Fitting a nanobody to a helical face of a DUF1987 protein

A surface that mixes charged and nonpolar groups poses a chemical problem: a binder must cover the oily side chains without stripping water from charges it cannot pair. The largely helical site on this DUF1987 domain-containing protein, from a Bacteroidales bacterium, is such a surface.

The target sequence is: MKDLRIEGTKYTPEIIFDCTNKHFSISGNSRPENADAFFKEVFNWFEINGEEVMKLDAVGLIIDLEYFNSSSSKQILNILYKLEYLNPNNTVIKWYYDDEDEEILDAGKEFEEVTSLSFEFHKKR

The starting nanobody is: QVQLVESGGGLVQAGGSLRLSCAASGSFSRGYLMGWYRQAPGKQRELVAAILLRRFIDYADSVKGRFTISRDNAKNTVYLQMNSLKPGDTAVYYCNLELIVFPGSEDYWGQGTQVTVSS

Computed backbone of the complex, before any changes:
């Protein structure tokens, strides 16, 4: 019941973390003016709900971003490391990319290289 | 631990170029961010450029188009190519390495290298 729901804007992603329905997603665009401030709510959510995340038999985190800047990349990597700590064996990162956007696919491959999490790469369109 | 060795600073006339380098000692299996900050007398330290992994680059607005950050992963070294230098670029430039760990990060700083741009 303690889900996280942040509406997306032109500059900031939609974020939904819902343990009850096992739905985890980050989508849209991420270029906040202050990435630390924007993502603080996400990490506060993990502090409150970490034990519930540990107990899940499946965590499928959907990453579906059209664009993200360097400071968001750092925050995304921190989220991946948080999941790696909390529930490494049941977490799958579902990385979505546009066929025309090799940069997004390559970014996902780089995150895979520095984590121990399982990744699925899903081509859009 | 992690040590950062900076080089490449100096005195240059406006319109000139300099290339800074920063070599990091150590072996890293997790993500880390490297970059350059600068501090002029009486001002706060500000980000100049940063690179995460091989491709996630951020520049301060004041240097976009003039400065380029690059990274040689084989040598754990980052470079800052500074072109079209202006007197306002005069500052001590600090290399930074931030290890991305959970639940936080570890910051390492170089001792700084002076860049002076004369008119």
């Amino acid at each position: 019941m303690k889900d996280l729901r942040i509406e997306g804007t032109k500059y900031t992603p939609e974020i939904i973390f819902d343990c009850t329905n096992k739905h985890f997603s980050i989508s849209g665009n991420s270029r906040p003016e202050n990435a630390d401030a924007f993502f603080k709510e996400v990490f506060n959510w993990f502090e409150i709900n970490g034990e519930e995340v540990m107990k899940l038999d499946a965590v499928g985190l959907i990453i579906d971003l059209e664009y993200f800047n360097s400071s968001s990349s750092k925050q995304i990597l921190n989220i991946l490391y948080k999941l790696e700590y909390l529930n490494p064996n049941n977490t799958v990162i579902k990385w979505y990319y546009d066929d025309e956007d090799e940069e997004i696919l390559d970014a996902g491959k780089e995150f895979e290289e520095v984590t121990s999490l399982s990744f699925e790469f899903h081509k859009k369109r | 631990q992690v040590q950062l060795v900076e080089s490449g600073g100096g005195l240059v006339q406006a319109g000139g170029s300099l290339r800074l380098s920063c070599a990091a000692s150590g072996s890293f299996s997790r993500g880390y961010l490297m970059g350059w900050y600068r501090q002029a007398p009486g001002k706060q330290r500000e980000l100049v450029a940063a690179i995460l992994l091989r491709r996630f680059i951020d520049y301060a607005d004041s240097v976009k188009g003039r400065f380029t950050i690059s990274r040689d992963n084989a040598k754990n070294t980052v470079y800052l190519q500074m072109n079209s230098l202006k007197p306002g670029d005069t500052a001590v430039y600090y290399c930074n390495l931030e290890l991305i760990v959970f639940p936080g990060s570890e910051d390492y700083w170089g001792q700084g290298t002076q860049v002076t741009v004369s008119s």

All structures and binding effects here are computed predictions, not experimental findings. Residues are numbered sequentially along each chain, not by an antibody scheme. Each round mutates the template, the best design so far, and is compared with it.

In round one, L33E/I100F/F102L is predicted to give a tighter binder than the starting template. Binder Glu33 forms a salt bridge with target Lys74, where leucine had no steady partner. Phe100 keeps the old packing on target Leu77 and Tyr81 and adds Lys74, while Leu102 trades target Lys82 for Tyr81, Glu84 and Tyr85. Charge pairing and broader packing may both help, and all three mutations carry forward.

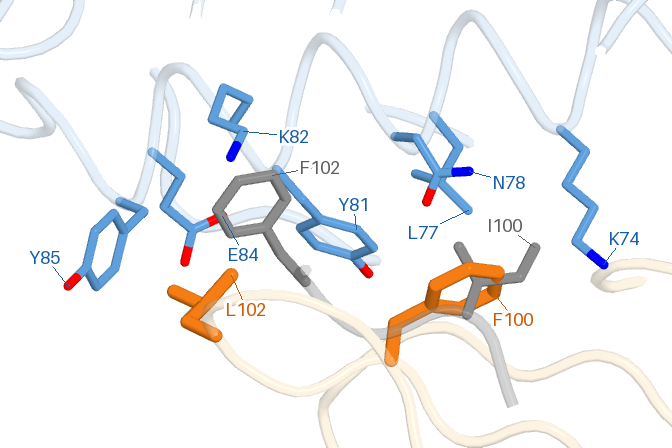
I100F/F102L near target Lys74, Tyr81 and Tyr85, with old side chains gray, new ones orange and target residues blue. These views use one predicted model apiece and draw its polar contacts as dashes; the text follows the consensus of the predictions, so the two can differ.

Predicted binding, given D58K/V101A/L102F, stays about level. Binder Lys58 brings a like charge near target Lys74, while Ala101, like the valine before it, makes no lasting contact. Phe102 keeps target Tyr85 and exchanges Tyr81 and Glu84 for Lys82. The template is unchanged.

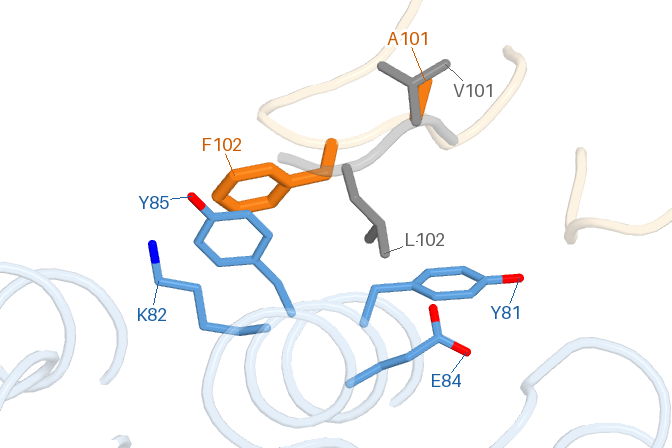
V101A/L102F with target Tyr81, Lys82, Glu84 and Tyr85.

The R30E/G31Q/E33L form is expected to grip the target far less tightly. Binder positions 30 and 33 lose their salt bridges to target Glu84 and Lys74. Gln31 only grazes target Tyr81, to which glycine made a backbone hydrogen bond. The lost charge pairs are a plausible cause, and the template stands.

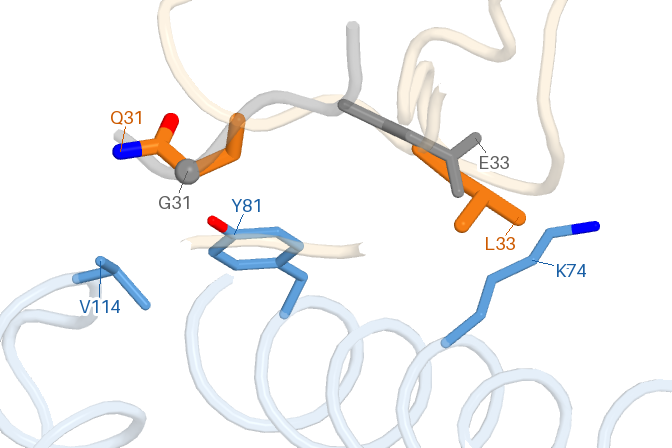
G31Q/E33L with target Lys74, Tyr81 and Val114.

In round four, R54N/L102M is predicted to give a looser binder and is set aside. Binder Arg54 paired with target Glu110 and Glu113, whereas the short, neutral asparagine merely brushes Glu110. Met102 retains target Tyr81 and Tyr85 but loses Glu84. The acidic patch may prefer a long, positive partner.

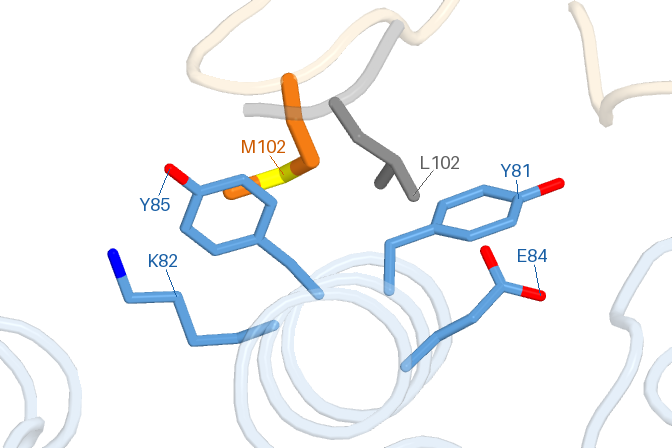
L102M with target Tyr81, Lys82, Glu84 and Tyr85.

With G31V/R55N/L102I, computed binding drops sharply. Binder Asn55 hydrogen-bonds to target Glu110 but cannot replace arginine's salt bridges to Glu103 and Glu110. Val31 rests on target Val114 without the backbone bond to Tyr81, and Ile102 keeps only target Tyr85. The cost cannot be divided among these losses, and no mutation is kept.

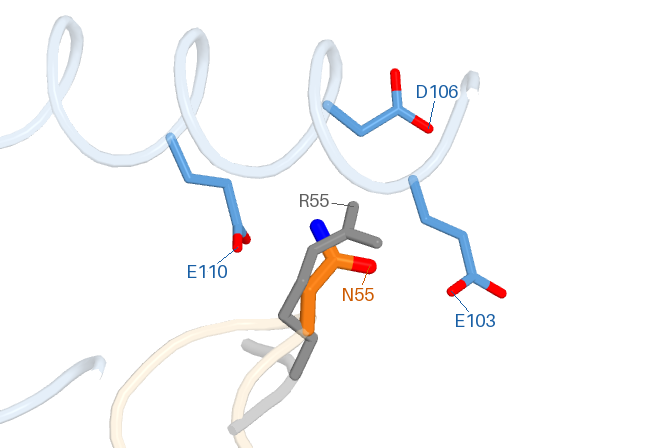
R55N with target Glu103, Asp106 and Glu110.

The G31I/L102F form is modelled to hold the target much less tightly and is also discarded. Binder Ile31 lies against target Leu77, Tyr81 and Val114 but loses the backbone bond, while Phe102 swaps target Glu84 for Lys82. Because L102F was tolerated in round two, suspicion falls on Ile31, at least among its present neighbours.

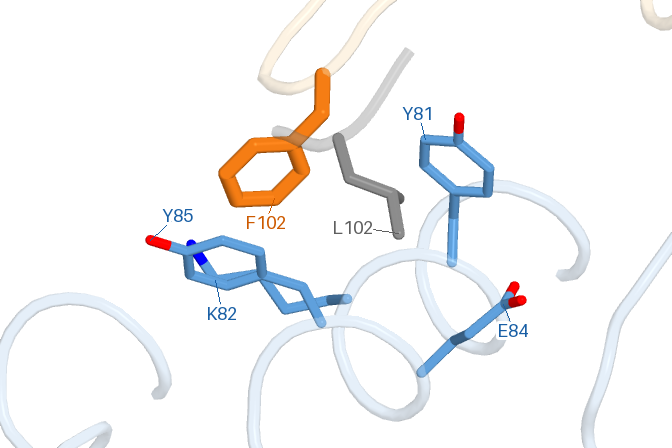
L102F with target Tyr81, Lys82, Glu84 and Tyr85.

In round seven, R54K/F100W/L102H/S105N is predicted to give a tighter binder. Binder Trp100 preserves phenylalanine's contacts and adds packing and a hydrogen bond to target Asn78, a possible benefit of the indole's larger ring and NH group. Lys54 keeps the salt bridge to target Glu113 but not that to Glu110. His102 touches only target Tyr85, and binder position 105 still has no steady partner. All four enter the template.

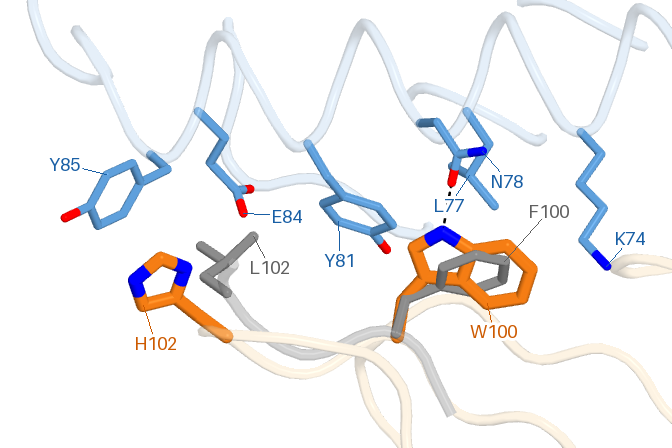
F100W/L102H with target Leu77, Asn78, Tyr81 and Tyr85.

Given R30L/E33R/F56S, predicted binding falls steeply, and the template stays. No reliable bound arrangement emerges, so only the old contacts can guide us. The mutations remove the partner of target Glu84, reverse the charge facing target Lys74, and delete the ring that lay among target Phe68, Ser70, Ser73, Ala107 and Phe111.

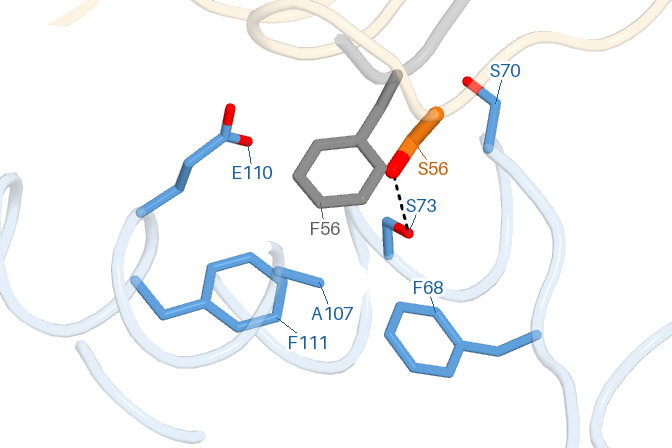
F56S with target Phe68, Ser73, Ala107 and Phe111.

The K54Q/R55T/F56L form is expected to grip far less tightly, and it too cannot be placed with confidence. The binder gives up the positive charges that faced target Glu113 and Glu110, along with the ring at its own position 56. Either loss could matter, and the variant is dropped.

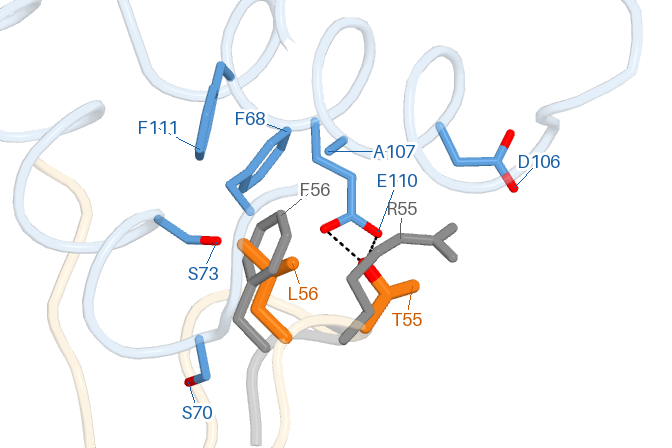
R55T/F56L with target Phe68, Asp106, Glu110 and Phe111.

In round ten, G31I/Y32L/L52I is predicted to bind more tightly and becomes the template. Binder Leu32 settles against target Leu77, Asn78 and Tyr81, where tyrosine made no steady contact. Ile52 keeps target Lys74 but leaves Ser73. Elsewhere, binder Trp100 shifts from target Lys74 toward Lys82 and Tyr85, and binder Lys54 loses its salt bridge. Ile31 now retains the backbone bond to target Tyr81, unlike in round six, suggesting that its effect depends on the surrounding residues.

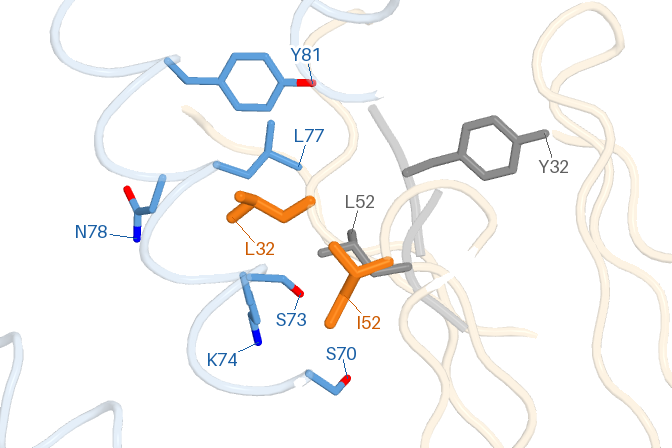
Y32L/L52I with target Lys74, Leu77, Asn78 and Tyr81.

With R30G/L32G/H102F, computed binding drops greatly, and no dependable complex is found. Glycines remove the binder side chains that paired with target Glu84 and covered Leu77 and Tyr81, and may also loosen the loop. The effect of replacing binder His102, which lay on target Tyr85, is unclear. The template is retained.

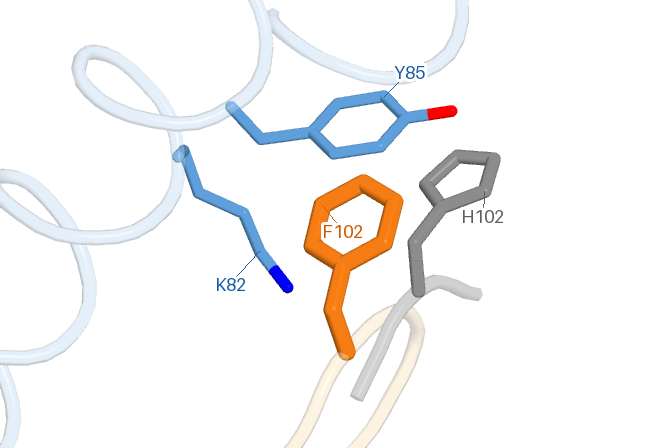
H102F with target Lys82 and Tyr85.

The R30W/F56N form is predicted to grip less tightly and is not kept. Binder Trp30 covers target Tyr81, Glu84 and Tyr85, with a hydrogen bond replacing the salt bridge. Asn56 hydrogen-bonds to target Ser73 but abandons Phe68, Ser70 and Phe111. A small amide is probably poor compensation for aromatic packing.

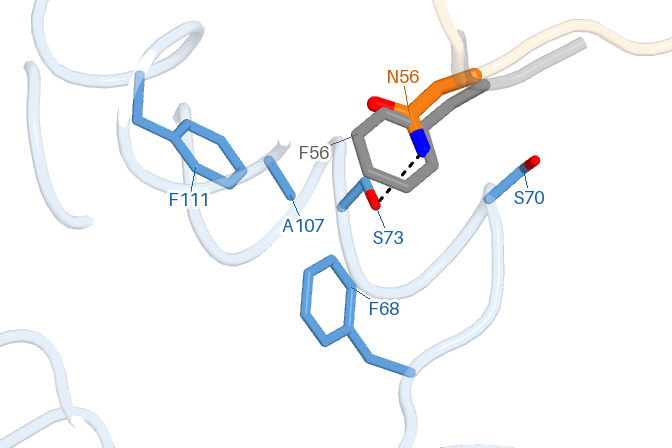
F56N with target Phe68, Ser70, Ser73 and Phe111.

In round thirteen, L53I/F56Q/H102L is predicted to give a looser binder, leaving the template in place. Binder Gln56 reaches target Phe68 and bonds to Ser73, but misses Ser70 and Phe111. Ile53 trades target Val114 for Ala107, and Leu102 stays on target Tyr85. Again, a polar group appears ill suited to the space the ring occupied.

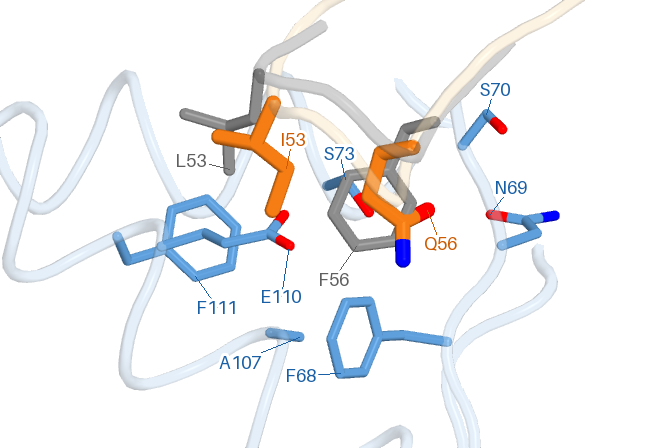
L53I/F56Q with target Phe68, Ser73, Ala107 and Phe111.

Given R30K/R55Y/F56L, modelled binding drops, so the template stands. Binder Lys30 preserves arginine's contacts, but Tyr55 loses the salt bridge to target Glu110 and the packing on Asp106 and Ala107. Leu56 touches target Ser73 and Phe111 without reaching Phe68 or Ser70, hinting that nonpolar character alone is insufficient. Binder Ile31 also loses its backbone bond.

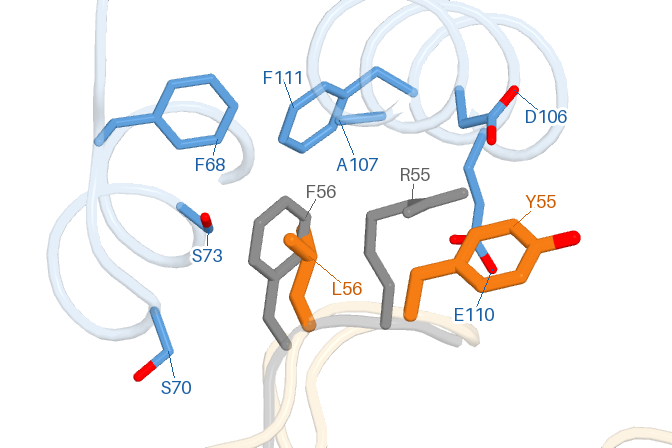
R55Y/F56L with target Phe68, Asp106, Glu110 and Phe111.

The F28I/W100F form is expected to grip more tightly, and both mutations are kept. Binder position 28 has no steady target contact before or after. Phe100 remains on target Tyr81, Lys82 and Tyr85 but releases Asn78. New hydrogen bonds join binder Asn105 to target Asn78 and binder His102 to target Lys82, and may explain the gain. The backbone bond from binder Ile31 disappears, so it seems dispensable.

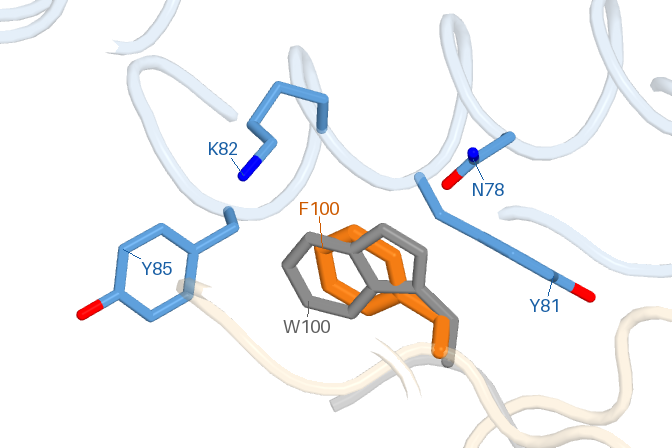
W100F with target Asn78, Tyr81, Lys82 and Tyr85.

This last template is the best design overall, with a confidently modelled interface and predicted binding far stronger than at the start. Its sequence is: QVQLVESGGGLVQAGGSLRLSCAASGSISRILEMGWYRQAPGKQRELVAAIILKRFIDYADSVKGRFTISRDNAKNTVYLQMNSLKPGDTAVYYCNLELFVHPGNEDYWGQGTQVTVSS

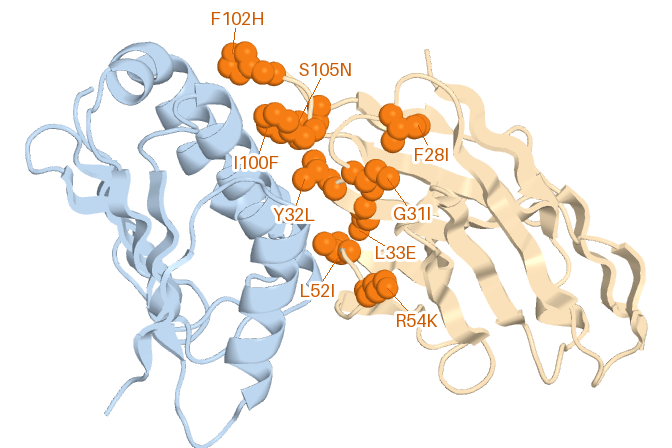
The whole final complex, with the target pale blue, the binder pale orange and side chains that differ from the start as orange spheres.

The predictions favor nonpolar packing bordered by matched charges, although no mutation is tested alone. In CDR2, they favor Phe56 against target Phe68 and Phe111, with an aliphatic Leu53 on target Leu77, Phe111 and Val114. Around target Tyr81, they favor leucine at binder position 32 and an aromatic ring at 100. The preferred charge pairs join binder Arg30 to target Glu84, binder Arg55 to target Glu110, and binder Glu33 and the unvaried Glu98 to target Lys74. Binder position 54 accepts lysine or arginine, though its final contact is a backbone bond, and polar side chains at 102 and 105 can reach target Lys82 and Asn78.

The predictions disfavor variants that put a smaller or polar residue at binder position 56, neutralize or reverse the paired charges, or reduce positions 30 and 32 to glycine. Bulk at position 31 calls for caution, since it is favored here only in designs that also carry Leu32 and Ile52.